Engineer: The target is a leucine-rich repeat domain-containing protein from Aphanocapsa feldmannii 277cV: MGTPTFVNREATDSAALENSVNNLEGLHINQNWLTAPTPKSDRDVLIHLYNATNGRNWKSKTNWKSNKPISQWYGVITDSSGRLIKLNLGDNQLTGTIPAVLGNLKNLGALWLDYNQLKGTIPLALDNLNNLKRLDLSENQLMGTIPATLFRAS

The starting design is an 89-residue minibinder: MEEEEEYASVEIMIFLEDGGTIFMRFSVEVPWSKVYELLEQLIELFGDKDVEVEFEEDKDGNIRLILISKKTGKVVATFKAKKKKRKRR

The two are predicted to dock like this:
Amino acid sequence: MGTPTFVNREATDSAALENSVNNLEGLHINQNWLTAPTPKSDRDVLIHLYNATNGRNWKSKTNWKSNKPISQWYGVITDSSGRLIKLNLGDNQLTGTIPAVLGNLKNLGALWLDYNQLKGTIPLALDNLNNLKRLDLSENQLMGTIPATLFRAS
Amino acid sequence: MEEEEEYASVEIMIFLEDGGTIFMRFSVEVPWSKVYELLEQLIELFGDKDVEVEFEEDKDGNIRLILISKKTGKVVATFKAKKKKRKRR
């Protein structure tokens, strides 16, 4: 009753998933999973940010909207799994508003948007950033209240 | 003694308790009537902590507040509000 039995238990935790994996292995692994779009990815959020803040006019936008991994995009730092953990676009001529979609960056630990020309309010959706340990929105043209949960200390 | 201003530029800095490392930094423009509301929000964040409050108002009505940890003696938050006049062009 060693490790193989425990492996069997892990397989039965996802019997429906096991069937799907077996089918994908036999039929769908070749091209589809390599090219299939990922739902609501960090990349999609970053592209939205680029468009919402006039990314064409940024000071630095190296590799933004390219096919390169987002870890190679200007100001983007990822973990070893490619998840976005830090975003630094300070002093980069961002205009427009802070898009609420940034609240979808669940793994984001630091966000610098200081020294830009961002206007409007700080979106309440930023309260969804449960891993956020650093936030700088100073030196913009923002207005309104500050979402209270952003003040969480670790 | 009435403050005549339509809005304020407010800057808030919050530091981690352990060494004054910047945790959060905000800059917002608000109607002056909202300045004390924002100040109350900041104070309430630290309301269950042992902090010392320093408050100053200058002759132009600008406001500065500093929250200092009694445990470490370090600044844990600052609040600055500068009066802004409407720009007319």

Where do they meet?

Analyst: The binder's second strand pairs with the target backbone at Leu135, Leu137 and Leu142, while its first strand and first helix reach target Phe151. Here, residues numbered above 100 are the target's and the rest are the binder's. All structures and binding effects are computed, with no binder made or tested.

Engineer: Could Phe23→Trp/Gln41→Met give the binder a tighter hold?

Analyst: No, the predicted hold stays similar. Trp23 adds a hydrogen bond to the target's Lys133 backbone but leaves Arg152 and Ala153. Met41 reaches Ala148 and Phe151. Gains and losses may cancel, and the starting design remains the current lead.

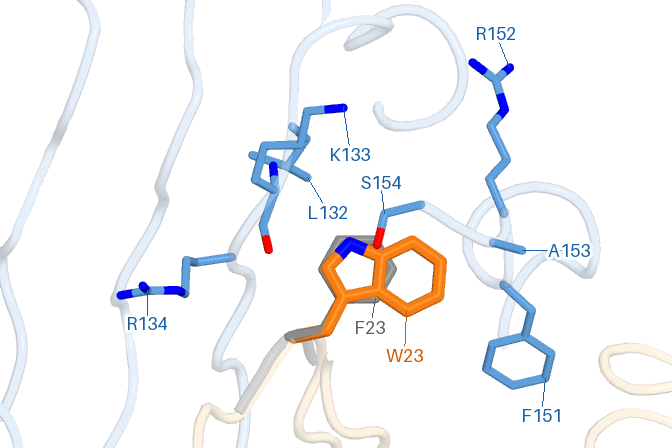
Phe23→Trp near target Lys133 and Ser154, with old side chains gray, new ones orange and target residues blue. The close-ups each come from a single predicted structure, whose polar contacts are dashed; the text follows the consensus of the predictions, so the two can differ.

Engineer: What is the impact of Ile12→Thr/Arg25→Lys on binding strength?

Analyst: Predicted strength decreases. Lys25 keeps arginine's contacts, and position 12 still only grazes target Ile146. Nearby, binder Phe26 loses Leu135 and Leu150, which may matter, though neither swap can be singled out.

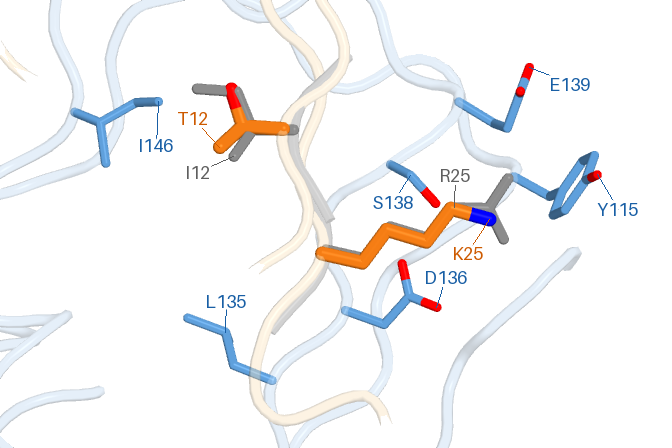
Ile12→Thr and Arg25→Lys with target Asp136, Ser138 and Ile146.

Engineer: Should I expect Glu29→Tyr to boost binding?

Analyst: Yes, a boost is predicted, making this the current lead. Tyr29 keeps the backbone bond to target Leu142 and adds one to Gly144, while binder Ile12 gains Phe151. Tyrosine favors strands and may steady the pairing. The Gly144 bond also appears in the first variant, so it probably isn't the whole explanation.

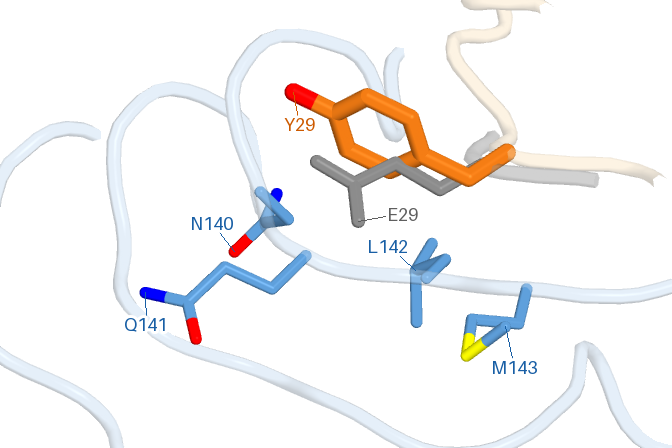
Glu29→Tyr beside target Gln141, Leu142 and Met143.

Engineer: Could Ile22→Thr/Met24→Leu tighten the hold?

Analyst: No, the modelled hold is looser. Position 22 trades its backbone bond and contact with target Arg134 for a contact with Lys133. Leu24 merely brushes Leu135 and Leu150, where methionine rests firmly. Either change could contribute.

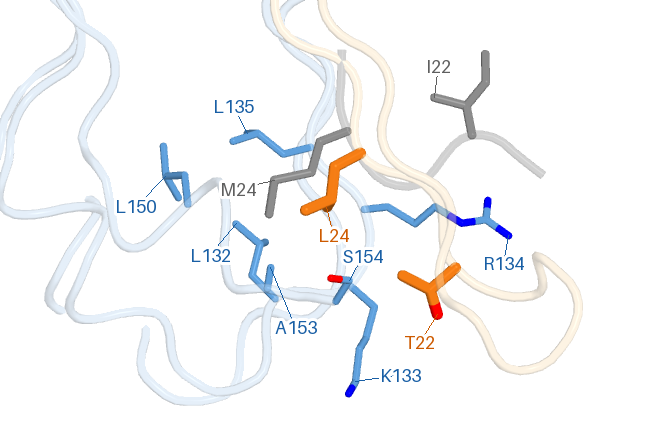
Ile22→Thr and Met24→Leu near target Arg134, Leu135 and Leu150.

Engineer: How does Arg25→Met/Phe26→Gln affect binding strength?

Analyst: Predicted strength falls sharply, and no reliable binding arrangement emerges. In the current lead, Phe26 sits among target Leu135, Leu137, Ile146, Leu150 and Phe151. Polar glutamine plausibly suits that oily pocket poorly, although Arg25 changes too.

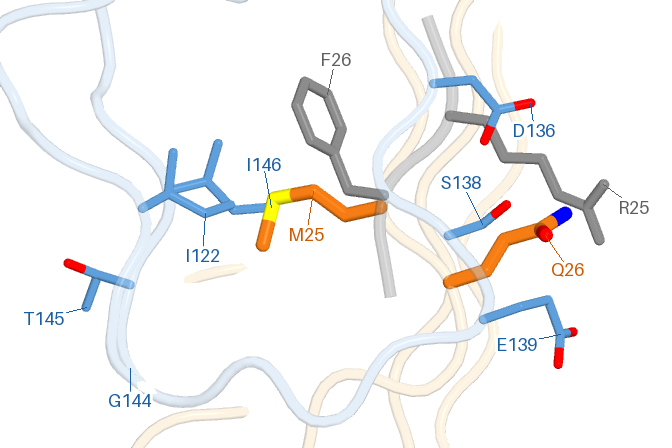
Arg25→Met and Phe26→Gln overlaid on the earlier pose, near target Asp136 and Ile146.

Engineer: Should I expect a boost from Met24→Val/Leu45→Lys?

Analyst: No, expect a decline. The shorter Val24 keeps target Leu135 but misses Leu150. Lys45 loses Arg152 and brings a charge beside Phe151, which binder Phe26 no longer touches. Both swaps may disturb the hydrophobic cluster.

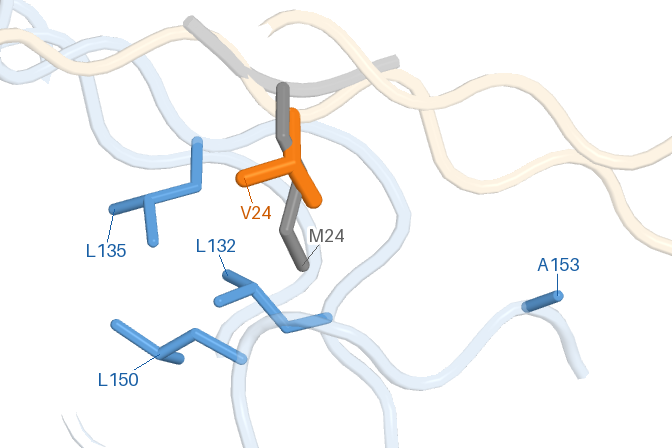
Met24→Val near target Leu135 and Leu150.

Engineer: Could Arg25→Tyr/Tyr29→Asn give a tighter hold?

Analyst: No, a much looser one is predicted. The strand slips along the target: position 25 bonds to Lys133 and Leu135 instead of Leu135 and Leu137. Asn29 leaves Leu142 and Gly144 for Ser138 and Glu139. Binder Met24 loses both its leucine partners, suggesting the new alignment fits badly.

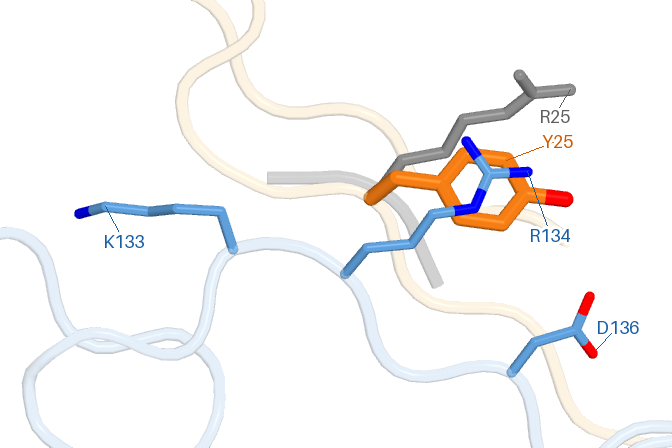
Arg25→Tyr near target Lys133, Arg134 and Asp136, with the old binder overlaid on the new pose.

Engineer: What does Ser27→Trp do to binding strength?

Analyst: It drops steeply in the prediction, leaving the binder's placement uncertain. Ser27 lies against target Ser138 in the middle of the paired stretch, where there is probably no room for tryptophan.

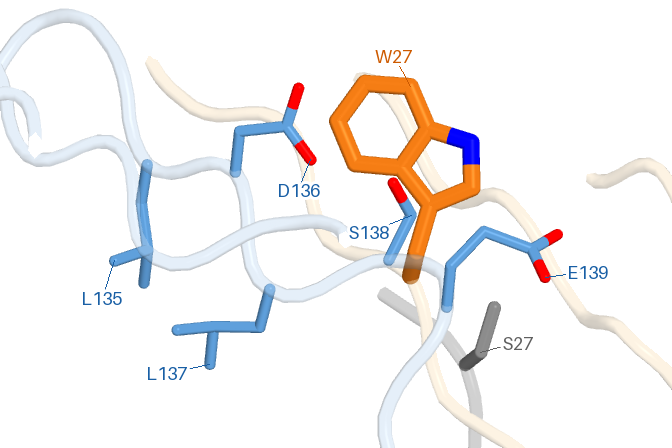
Ser27→Trp near target Leu137, Ser138 and Glu139.

Engineer: Should I expect Met24→Leu alone to boost binding?

Analyst: No, expect a large decline. Leu24 touches target Leu135 but not Leu150. Binder Ile12 and Gln41 lose Phe151, and Tyr29 loses its Gly144 bond. Branched leucine may fit less well than flexible methionine, though the contacts don't explain why it fares worse alone than with Thr22.

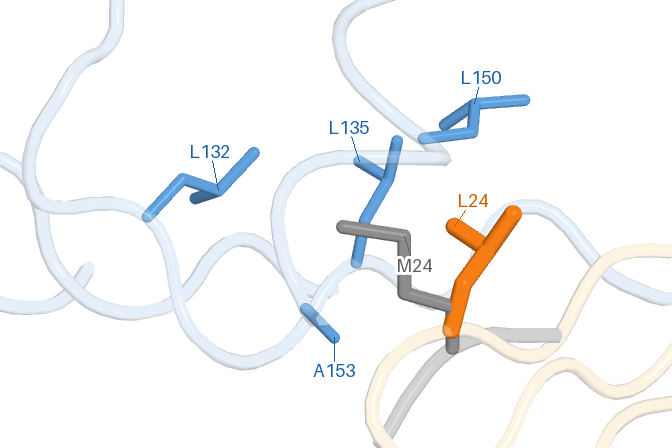
Met24→Leu near target Leu135 and Leu150.

Engineer: Could Ser27→Ala/Tyr29→Thr tighten the hold?

Analyst: No, the computed hold loosens. Ala27 still meets target Ser138, but Thr29 keeps only the Leu142 bond, and binder Phe26 loses Leu137. That fits tyrosine steadying the strand, without ruling out a cost from alanine.

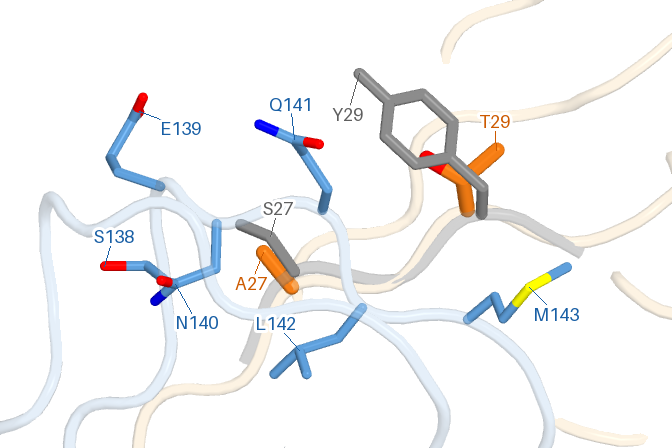
Ser27→Ala and Tyr29→Thr along target Ser138 to Met143.

Engineer: What is the impact of Phe23→Tyr?

Analyst: Predicted binding strength decreases. Tyr23 keeps the backbone bond to target Leu135, gives up Ser154 and adds a hydrogen bond to the Arg152 backbone. These contacts don't explain the decline, and an extra hydrogen bond need not be a gain.

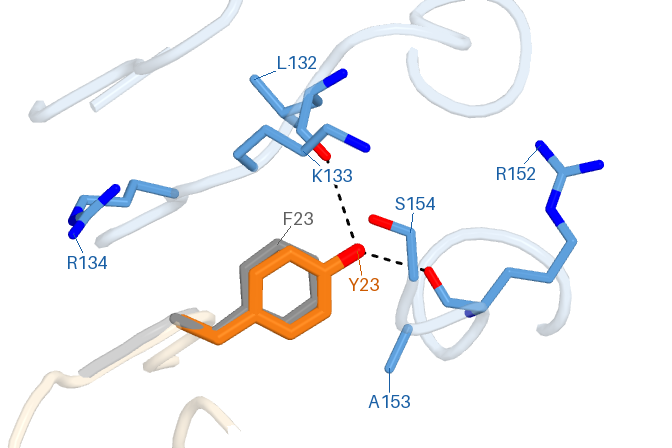
Phe23→Tyr near target Lys133 and Arg152, with the old binder overlaid on the new pose.

Engineer: Should I expect Phe23→His/Arg25→Pro to boost binding?

Analyst: No, expect a severe decline, with no dependable model of the complex. Arg25 normally bonds through its backbone to target Leu135 and Leu137. Proline lacks the amide hydrogen that such pairing needs, making it the likelier cause, although His23 isn't assessed separately.

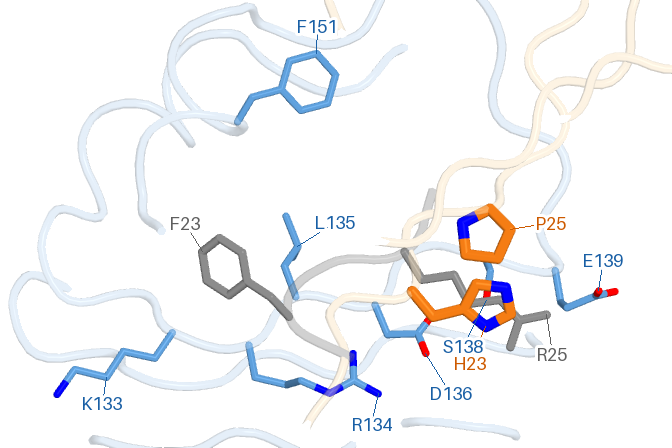
Phe23→His and Arg25→Pro overlaid on the earlier pose, beside target Lys133 to Asp136.

Engineer: Could Ile14→Leu/Leu38→Lys give a tighter hold?

Analyst: No, it is predicted to be looser. Leu14 retains target Phe151, and Lys38 makes firmer contact with Thr145. However, binder Gln41 loses Phe151, Leu45 loses Arg152 and Val30 loses Gly144, so the helix and the strand's end may sit less snugly.

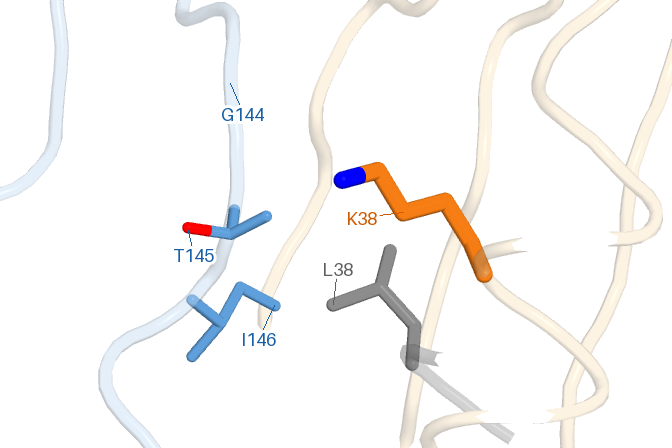
Leu38→Lys beside target Gly144, Thr145 and Ile146.

Engineer: How does Met24→Glu/Leu45→Val change binding strength?

Analyst: Computed strength decreases greatly, and the binder finds no convincing position. Glu24 would put a charge against target Leu135 and Leu150, which is probably costly. Val45 shortens a side chain facing Phe151, and this pair can't reveal its separate effect.

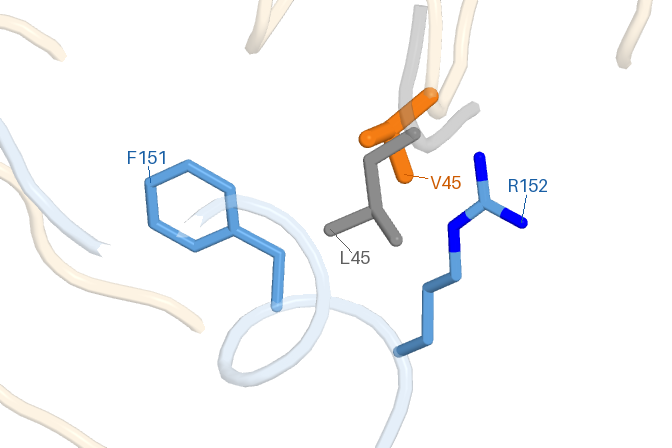
Leu45→Val overlaid on the earlier pose, near target Phe151 and Arg152.

Engineer: Should I expect a boost from Phe23→Met/Arg25→Leu?

Analyst: No, expect a steep decline. Both positions keep their backbone bonds, but Met23 loses the ring's contacts with target Lys133, Ala153 and Ser154. Leu25 offers no positive charge beside Asp136, and binder Phe26 loses Leu137. Backbone pairing alone seems insufficient.

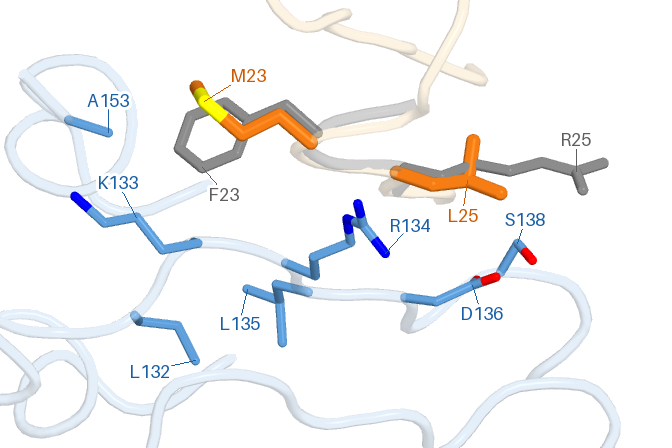
Phe23→Met and Arg25→Leu near target Lys133, Asp136 and Ala153.

Engineer: Could Leu42→Ile/Leu45→Val tighten the hold?

Analyst: Yes, a tighter hold is predicted, and this becomes the current lead. Leu42 has no steady target contact, whereas Ile42 reaches Phe151. Val45 keeps Phe151 while releasing Arg152. Together they may cradle the ring better. The result also points to Glu24 as the main problem in the earlier Val45 variant.

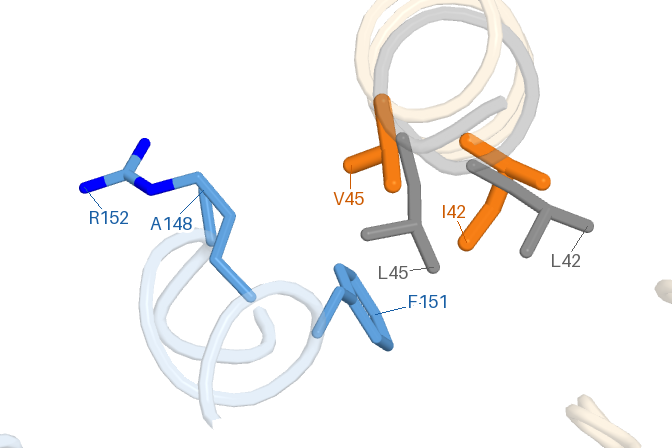
Leu42→Ile and Leu45→Val near target Ala148, Phe151 and Arg152.

Engineer: What is the impact of Ile22→Thr/Phe23→Glu?

Analyst: Predicted binding strength increases, so this is now the current lead. Thr22 moves from target Arg134 to Ala153. Glu23 forms a salt bridge with Arg134 and adds a backbone bond to Lys133, while binder Ser27 gains a hydrogen bond to the Glu139 backbone. Charge matching and longer pairing plausibly outweigh Met24 losing Leu150, but the swaps share the credit.

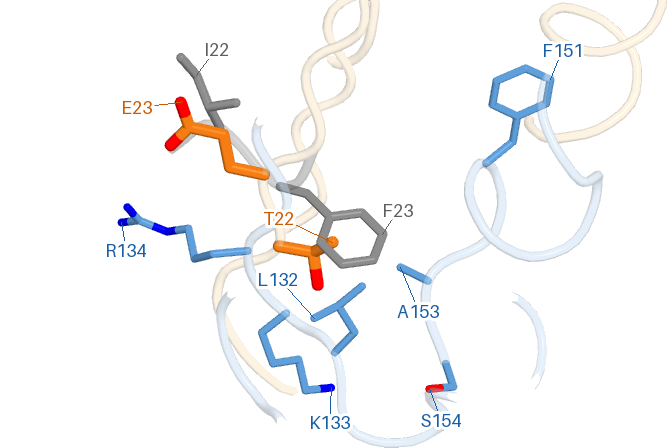
Ile22→Thr and Phe23→Glu near target Lys133, Arg134 and Ala153.

Engineer: Should I expect Glu23→Lys/Tyr29→Asp to boost binding?

Analyst: No, expect a large decline. The binder shifts, and Lys23 loses the salt bridge and both backbone bonds. Asp29 leaves target Leu142 and Gly144 and lands near negative Glu139, while binder Arg25 ends up beside positive Arg134. Repulsion and misaligned pairing probably both contribute.

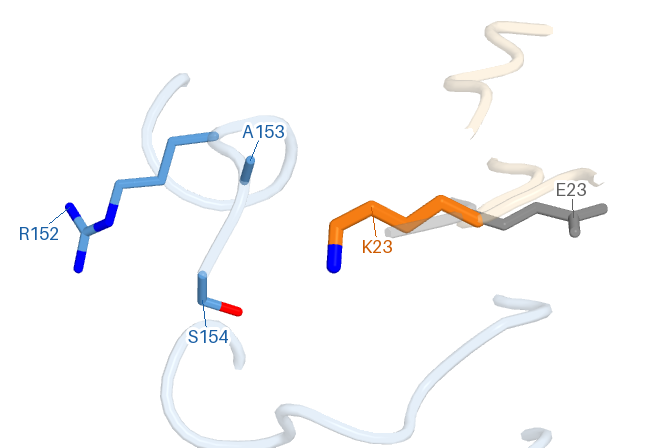
Glu23→Lys near target Arg152, Ala153 and Ser154, with the old binder overlaid on the new pose.

Engineer: Which design comes out best overall?

Analyst: The one carrying Ile22→Thr/Phe23→Glu/Glu29→Tyr/Leu42→Ile/Leu45→Val. It has a confidently modelled interface and is predicted to bind far better than the start: MEEEEEYASVEIMIFLEDGGTTEMRFSVYVPWSKVYELLEQIIEVFGDKDVEVEFEEDKDGNIRLILISKKTGKVVATFKAKKKKRKRR

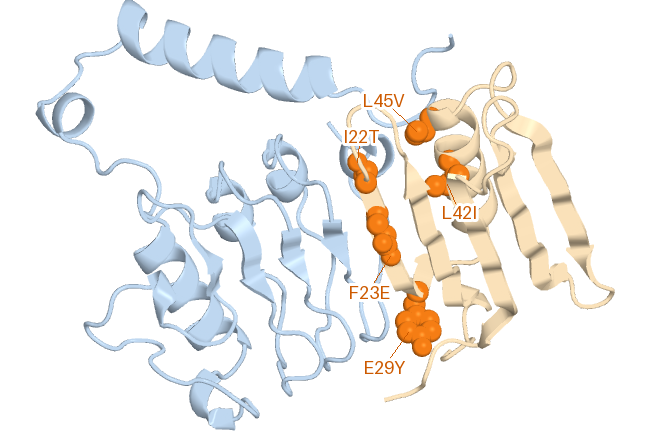
The final complex, with the target pale blue, the binder pale orange and the changed side chains as orange spheres.

Engineer: What does this target want from a binder?

Analyst: The predictions favor a strand paired through binder positions 23, 25 and 29 with the target backbone from Lys133 to Gly144. Along it, they favor Glu23 facing Arg134, accompanied by Thr22, then flexible Met24 against Leu135 and Arg25 beside Asp136. They also favor aromatic Phe26 in the hydrophobic pocket, a small residue at 27 and tyrosine at 29. Target Phe151 is best surrounded by nonpolar side chains, here Ile12, Ile14, Ile42 and Val45.

They argue against bulk at 27 and leucine at 24. With less certainty, because these swaps come in pairs, they also disfavor proline in the paired strand, polar or charged residues in the hydrophobic cluster, and like charges facing target Arg134 or Glu139.